# A nanobody against a DUF960 protein, change by change

The target was a DUF960 domain-containing protein from Sporomusaceae: MFTSKWYATRGIATEVGLDIQLTLWSMIDKRKKIGIEVDYLQVFELSINSKDGISVQKVIHRQECPPAIATYFLPIIETPIEMTIWAMDSEEYCMMLLPEEY

The starting nanobody was: EVQLVESGGGLVQAGGSLRLFCAASGFTFSDYNMAWLRQAPGKRREWVAVINSKGKTYYADSVKDRFTISRDNAKNTVSLQMNSLKPEDTAIYFCAAGSSNSFSLGEKSAHWGQGTQVTVSS

The two are predicted to dock like this:
């Protein structure tokens, strides 16, 4: 799972910074490395965590089968955003996309 | 001083091919993620292809199976082979570099070249 070439839709290519995208891909690799079986659909819920005037990118990384959830706070992200992003494994390739682009 | 210099842009007919090059200096090239982005007139900049420091590649779907990013760590260059070019590929193409230690291809922290124009005529 998630071993083929990785692609992104135009929506991802225009709306999501490369720092965010590379970090999301690395979360999938981390899930594999800690021994959790990865589902064909990885869901990233991006939100902005604001405290004392400081905004930090929050990401909830979830999958259904097997159920897994991880929460990240990413101060290295320069421009935090709010959206839902999917990464889907096909046999031939992997795609990062917005849910409305499915 | 970090420098990225793009070359290889030009005018090409639809269906044609072009190869872009980016020469890098002023940093340890093998430790950096490299990217190509493009911006057409009146549109937002979009990323096109990334090659990380370990050689893994990532592409925008719009260029799938037509563009190939590669790097030469011995020559400190990254290139973009563009095949089956379409008029919608017309844009200024930019090379960018971000340290792999920080996942740094953020717009502000990345290093940018000046861009090279690619024009695809119908």
């Amino acid at each position: 799972m998630f071993t083929s070439k990785w692609y992104a839709t135009r929506g991802i290519a225009t709306e999501v910074g490369l720092d965010i995208q590379l970090t999301l891909w690395s979360m999938i690799d981390k899930r594999k490395k800690i021994g959790i079986e990865v589902d064909y659909l990885q869901v990233f819920e991006l939100s902005i965590n604001s405290k004392d005037g400081i905004s930090v990118q929050k990401v909830i990384h979830r999958q259904e089968c097997p159920p897994a959830i991880a929460t990240y706070f990413l101060p290295i992200i320069e421009t935090p955003i709010e959206m839902t992003i999917w990464a889907m494994d096909s046999e031939e390739y992997c795609m990062m996309l917005l849910p409305e682009e499915y | 001083e970090v420098q990225l210099v793009e070359s290889g842009g030009g005018l090409v007919q639809a269906g044609g091919s072009l190869r872009l090059f980016c020469a890098a200096s002023g940093f340890t090239f093998s430790d950096y993620n490299m990217a190509w982005l493009r911006q057409a007139p009146g549109k937002r900049r979009e990323w096109v292809a990334v090659i990380n420091s370990k050689g893994k590649t990532y592409y925008a779907d719009s260029v799938k199976d037509r563009f190939t990013i590669s790097r030469d760590n011995a020559k400190n260059t990254v290139s973009l082979q563009m095949n089956s070019l379409k008029p919608e590929d017309t844009a200024i193409y930019f090379c960018a570099a971000g340290s792999s230690n920080s996942f740094s291809l953020g717009e502000k922290s990345a290093h940018w070249g000046q861009g090279t124009q690619v024009t695809v005529s119908s």

Numbering is sequential along each chain and follows no antibody scheme. All structures and outcomes came from comparing computed complexes, and nothing was measured.

The site comprised a target strand carrying W6, Y7 and A8, a helix carrying L18, D19, L22, W25 and S26, and a loop carrying I76 and E78. The binder's CDR2 lay along the strand and against the helix, supported by framework residues including W47 and D61, while CDR3 reached from the helix to the loop. Each round began from the parent, the best design up to that point.

## CDR2 and the target helix

Round 1 combined Y58R+G106D+E107N. Binder Y58 had rested against target W6, L22 and W25. In CDR3, G106 had grazed target D19 and E78, and the backbone of E107 had hydrogen-bonded to E78.

The variant was disfavored by the calculation. It could not be placed reliably on the target, so its contacts were unknown. Arginine may have suited the hydrophobic patch poorly, and aspartate may have been repelled by the target's acids, but the round could not separate these effects.

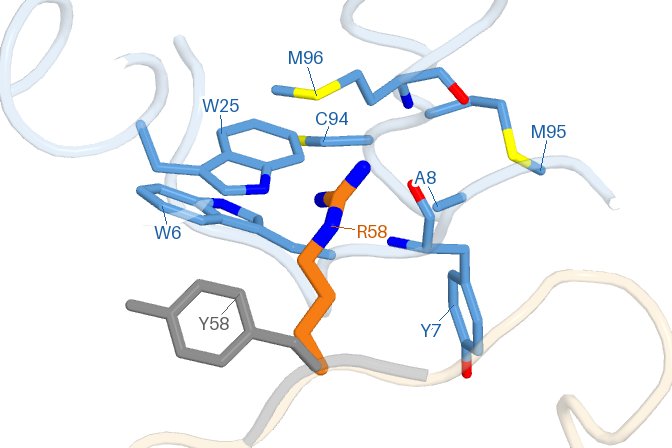
Y58R overlaid on the parent's pose, with the old side chain in gray, the new one in orange and target residues including W6 and W25 in blue. In every panel, a dashed line is a polar contact in that particular model; a bond that most other predictions lack is treated as absent in the text.

Round 2 made the single change V50K, at a CDR2 valine that had nestled against target L18 and L22. Computed binding went down sharply, and no dependable pose emerged. The likely cause was burial of a charge, since lysine loses favorable contact with water and gains little in return from leucine neighbors.

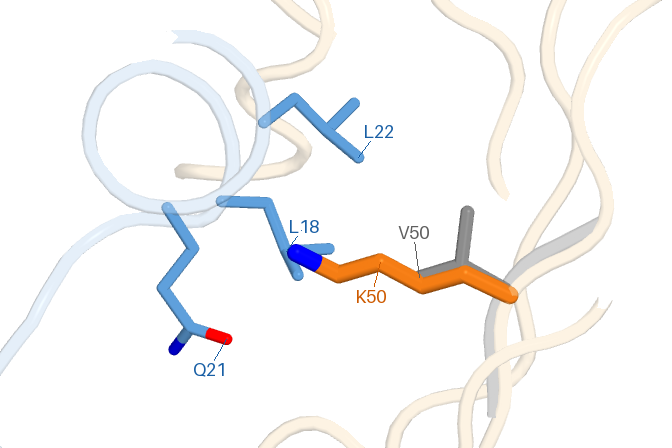
V50K superimposed on the parent's pose, beside target L18, Q21 and L22.

## The target loop and the patch around W6

Round 3 tested K108N in CDR3. The lysine had lain against target E78 and hydrogen-bonded to it through its backbone. The variant was a far poorer predicted binder, with an uncertain placement. Asparagine offers the same backbone groups, so the loss probably reflected the side chain, whose length and positive charge had suited the glutamate.

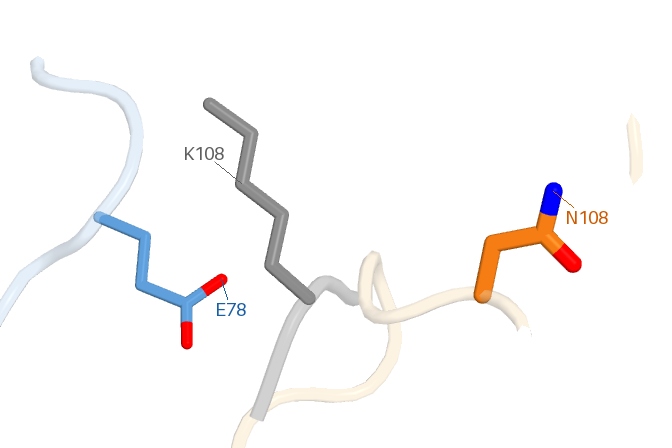
K108N laid onto the parent's pose, next to target E78.

Round 4 tried Y58L+G106S+K108N. These changes replaced the tyrosine on target W6, L22 and W25, the glycine near D19 and E78, and the lysine on E78. The set was predicted to weaken binding and gave no trustworthy contacts. K108N could have accounted for the decline by itself, so little could be concluded about its companions.

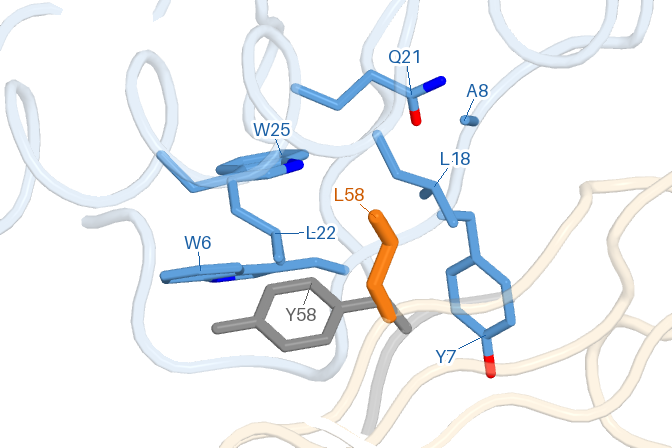
Y58L among target residues including W6, L18, L22 and W25.

Round 5 introduced T57M+Y58H+S102M. Beside Y58 and its hydrophobic patch, binder T57 had only brushed target W6, as S102 had brushed I76. The calculation strongly disfavored the variant and left its pose unresolved. The smaller, more polar histidine may have covered the patch less well, although either methionine could also have caused crowding.

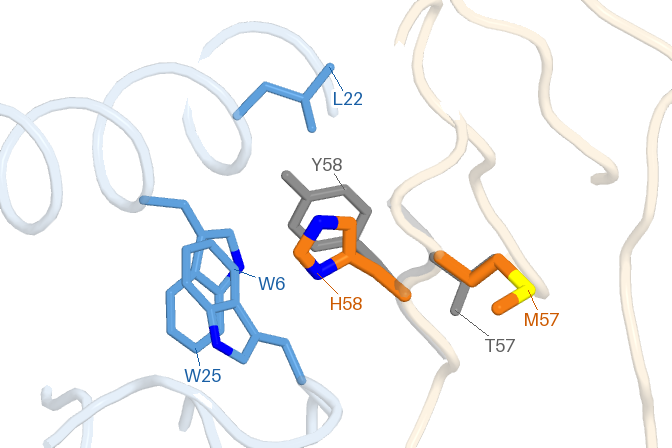
Y58H and T57M overlaid on the parent's pose, with target W6, L22 and W25.

Round 6 made F103P, replacing a CDR3 ring that had leaned on target S26 and I76. The variant was expected to be a weaker binder, and its contacts could not be assigned. Lost packing was one possible cause. Proline also restricts the backbone and lacks an amide hydrogen, so this result did not establish a need for an aromatic ring.

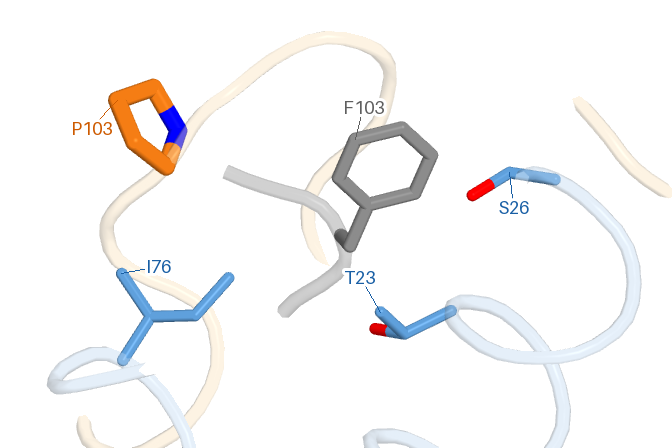
F103P in the parent's pose, near target T23, S26 and I76.

Round 7 joined Y59F+F103L+K108E. Binder Y59 had formed backbone hydrogen bonds with target W6 and A8 while resting on Y7. F103 had contacted S26 and I76, and K108 had contacted E78.

Computed binding fell steeply, with no reliable pose. K108E was a plausible cause because it put an acid beside target E78, at a position already sensitive in round 3. The other changes were not tested alone.

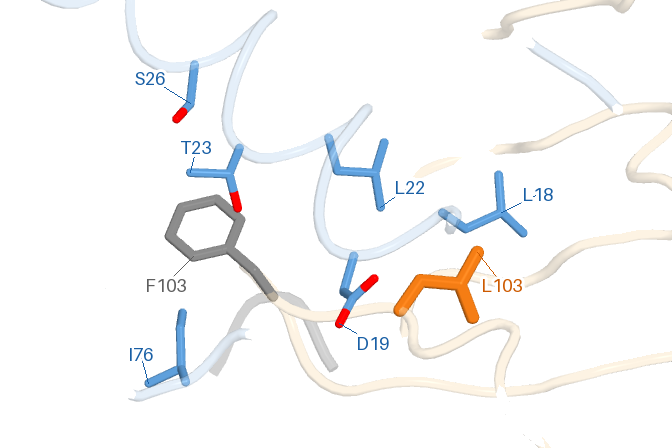
F103L superimposed on the parent's pose, with target residues including L22, S26 and I76.

## Around L22 and the acids D19 and E78

Round 8 tested N52T, at a CDR2 asparagine that had made no persistent contact with the target. The change was predicted to strengthen binding, and this variant became the parent.

The threonine made only glancing contact with target L22, too little to explain the gain. Its branched side chain may have helped to shape CDR2. In the new parent, binder F103 lay against target L22 and S26, and L105 against L18 and L22.

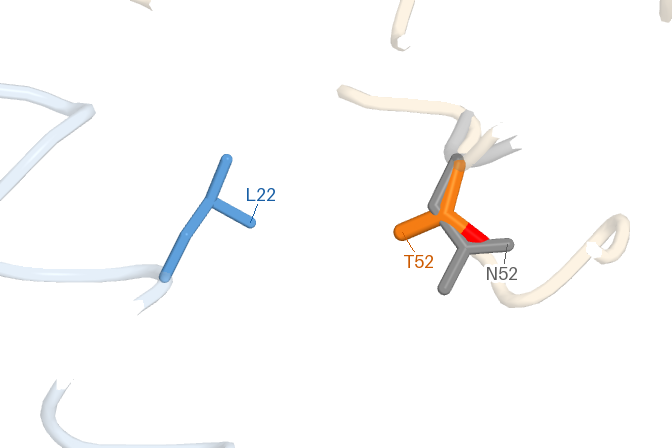
N52T beside target L22.

Round 9 combined N33L+S102I+G106D. All the old residues had made light contacts: N33 in CDR1 with target L22, S102 with I76, and G106 with D19 and E78. The result was a much poorer predicted binder that could not be placed with confidence. Aspartate may have been repelled by the target's acids, or the hydrophobic replacements may have fitted badly.

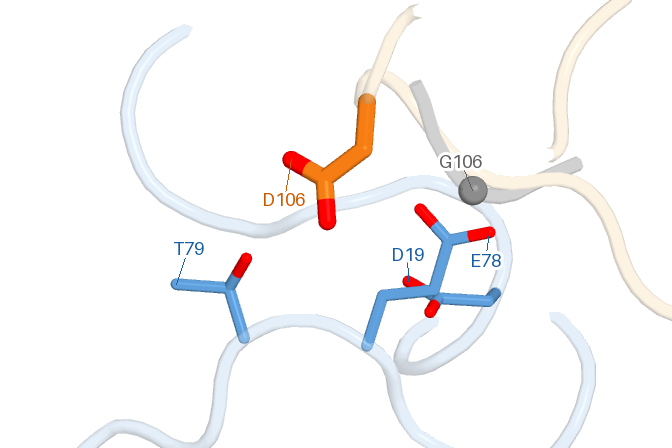
G106D laid onto the parent's pose, near target D19, E78 and T79.

Round 10 tried K56R+G106D+K108N. Binder K56 had lain along target W6, while G106 had sat near D19 and E78, and K108 against E78. The set was strongly disfavored by the calculation and yielded no firm pose. Adding an acid and removing a base probably made CDR3 a worse match for this acidic surface, obscuring any effect of K56R.

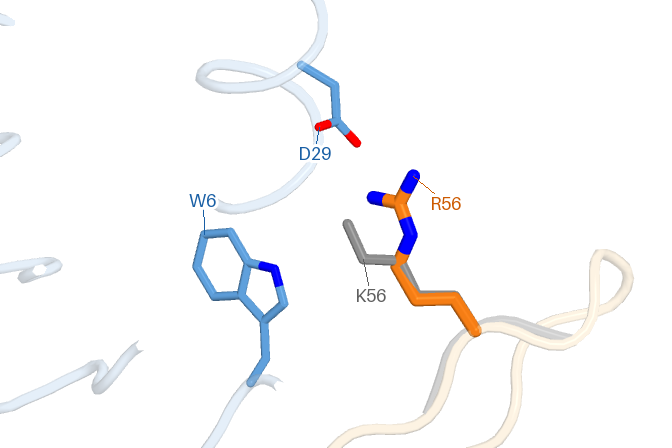
K56R overlaid on the parent's pose, with target W6 and D29.

Round 11 made F103S+S104Q+S109F. Binder F103 had covered target L22 and S26, S104 had lacked a stable partner, and S109 had hydrogen-bonded to E78 through both backbone and side chain. Computed binding went down markedly, and the new contacts were unclear. Phenylalanine cannot supply serine's hydroxyl bond, which offered one explanation, though the other changes may have contributed.

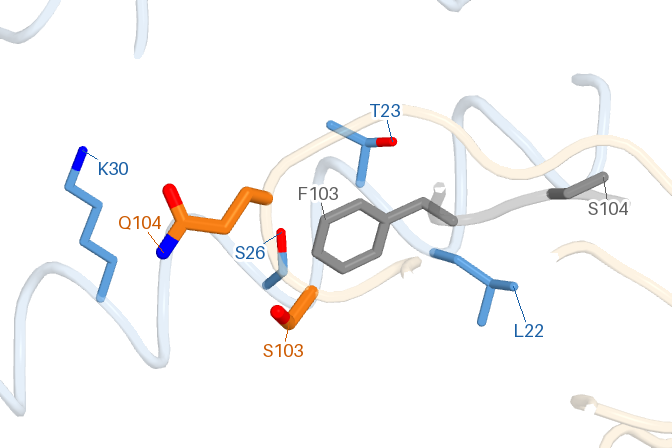
F103S and S104Q in the parent's pose, with target L22, T23, S26 and K30.

Round 12 introduced Y59L+F103H+E107N. Binder Y59 had paired with the target strand and rested on Y7, F103 had met L22 and S26, and the E107 backbone had bonded to E78. The variant was expected to be a far weaker binder. Without a credible pose the cause stayed open, but new side chains can disturb even backbone contacts by shifting the local conformation.

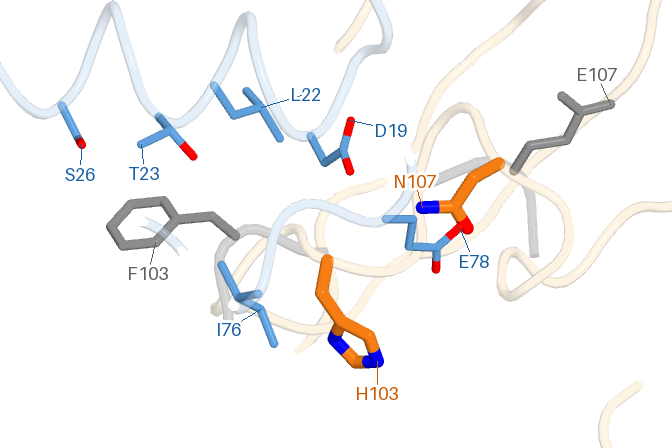
F103H and E107N superimposed on the parent's pose, with target residues including L22, S26 and E78.

Round 13 tested L105K, at a CDR3 leucine seated on target L18 and L22. It was predicted to weaken binding greatly, and no convincing placement was found. This echoed V50K: from either CDR, a lysine directed at these leucines probably carried a charge into a hydrophobic contact.

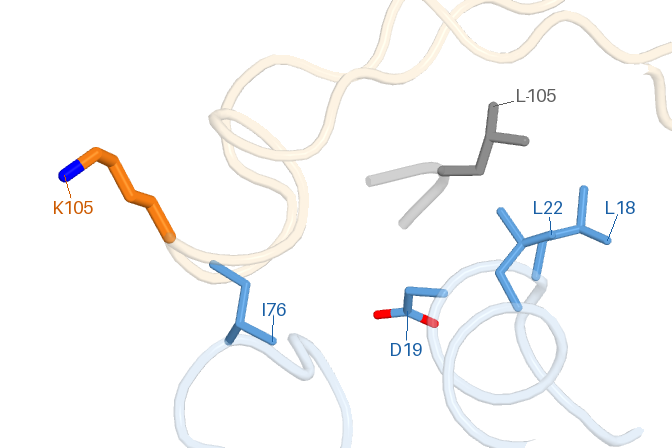
L105K laid onto the parent's pose, among target L18, D19, L22 and I76.

Round 14 joined F103L+G106K+S109K. These replaced the ring on target L22 and S26, the glycine near D19 and E78, and the serine bonded to E78. The calculation heavily disfavored the set, and its pose was uncertain. Adding positive charge near the acids was evidently not sufficient, perhaps because a long lysine could not reproduce the serine's short-range hydrogen bond.

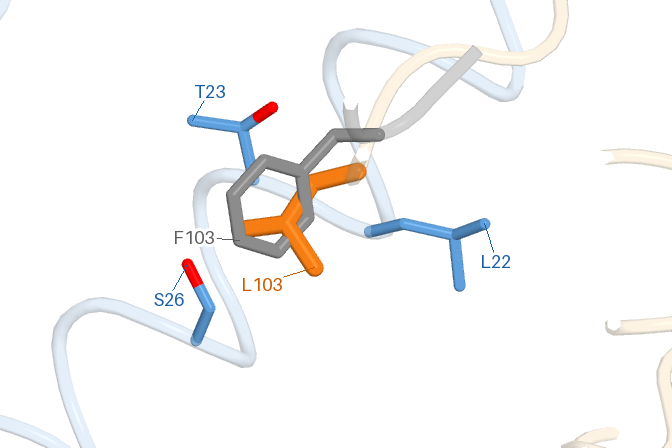
F103L beside target L22, T23 and S26.

Round 15 combined K56R+S104R+G106H. Binder K56 had rested on target W6, S104 had made no lasting contact, and G106 had skimmed D19 and E78. The variant was a better predicted binder and became the parent.

R56 kept the W6 contact, added one with target T3 and hydrogen-bonded to the backbone of F2 and S4, although it approached the like-charged K32. R104 formed salt bridges with target D19 and E78 and bonded to the backbone of I76, while H106 only grazed E78. Elsewhere, binder T57 gained a backbone bond with W6, and Y58 reached L18. The framework lost the L37 contact with target L18 and the R44 salt bridge with E15, but R38 no longer sat near the like-charged R10.

The arginines plausibly helped through their reach and hydrogen bonding, though neither was tested alone.

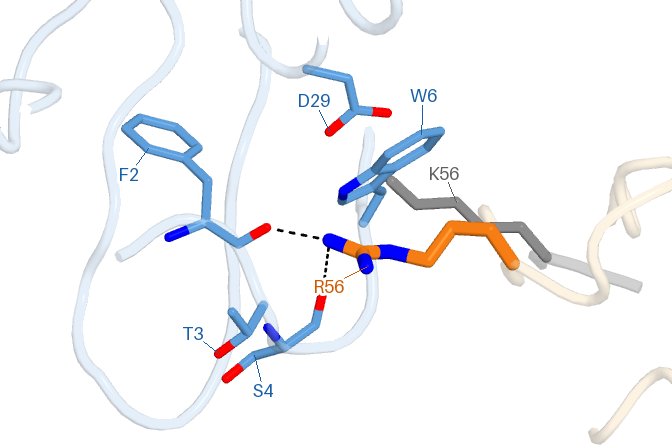
K56R with target F2, T3, S4, W6 and D29.

Round 16 tried K54D+F103N+H106G. Binder K54 had no regular target partner, F103 by now rested only on L22, and H106 had brushed E78. Computed binding went up greatly, and all three changes were kept.

D54 still had no steady contact, N103 lightly touched target L22, and the restored G106 skimmed D19 and E78. Nearby, binder S102 settled against I76, while R104 lay against D19 and formed a backbone bond with it, giving up its bond to I76. R56 lost its contact with target T3, and Y58 lost a hydrogen bond to W25.

The changed residues' own contacts did not explain so large a gain. Smaller residues at 103 and 106 may have let CDR3 settle differently, but a contribution from K54D could not be excluded.

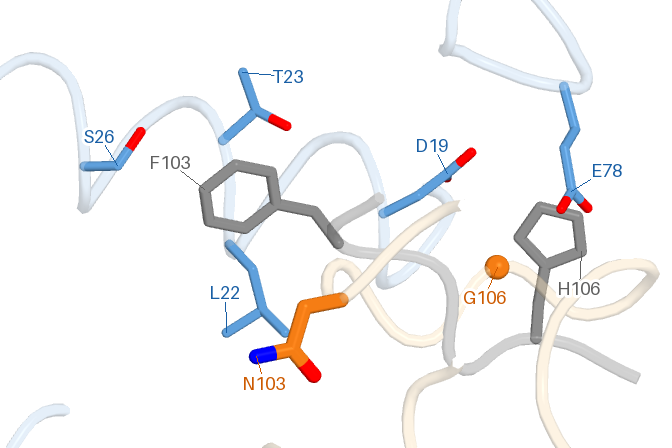
F103N and H106G with target D19, L22, T23, S26 and E78.

## The whole interface

The best design carried N52T+K54D+K56R+F103N+S104R. It was a far better predicted binder than the start, and its interface was modelled with confidence.

Its sequence was: EVQLVESGGGLVQAGGSLRLFCAASGFTFSDYNMAWLRQAPGKRREWVAVITSDGRTYYADSVKDRFTISRDNAKNTVSLQMNSLKPEDTAIYFCAAGSSNSNRLGEKSAHWGQGTQVTVSS

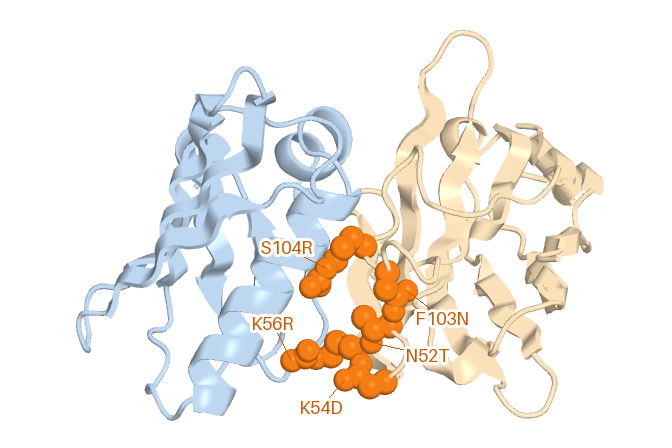
The final complex, with the target in pale blue, the binder in pale orange and side chains that differ from the start as orange spheres.

The predictions favored hydrophobic cover for target L18 and L22, supplied between them by binder W47, V50, Y58 and L105. Every set that replaced Y58 was disfavored, although none isolated it. Binder T57, Y59 and D61 held the target strand through backbone bonds, with K64 against Y7 and Y93. Target E78 was held by the backbone of binder residues 107 to 109, where the preferred designs kept a long, positive lysine at 108 and a small hydroxyl at 109.

Around this core, the calculation favored threonine at 52. As parts of combined changes, it also favored arginine at 56 (finally salt-bridged to target D29), arginine at 104 beside D19, and the set of D54, N103 and G106. The predictions argued against lysine at 50 or 105, proline at 103 and loss of the lysine at 108. Less directly, they also argued against an acid at 106 or a bulky residue at 109.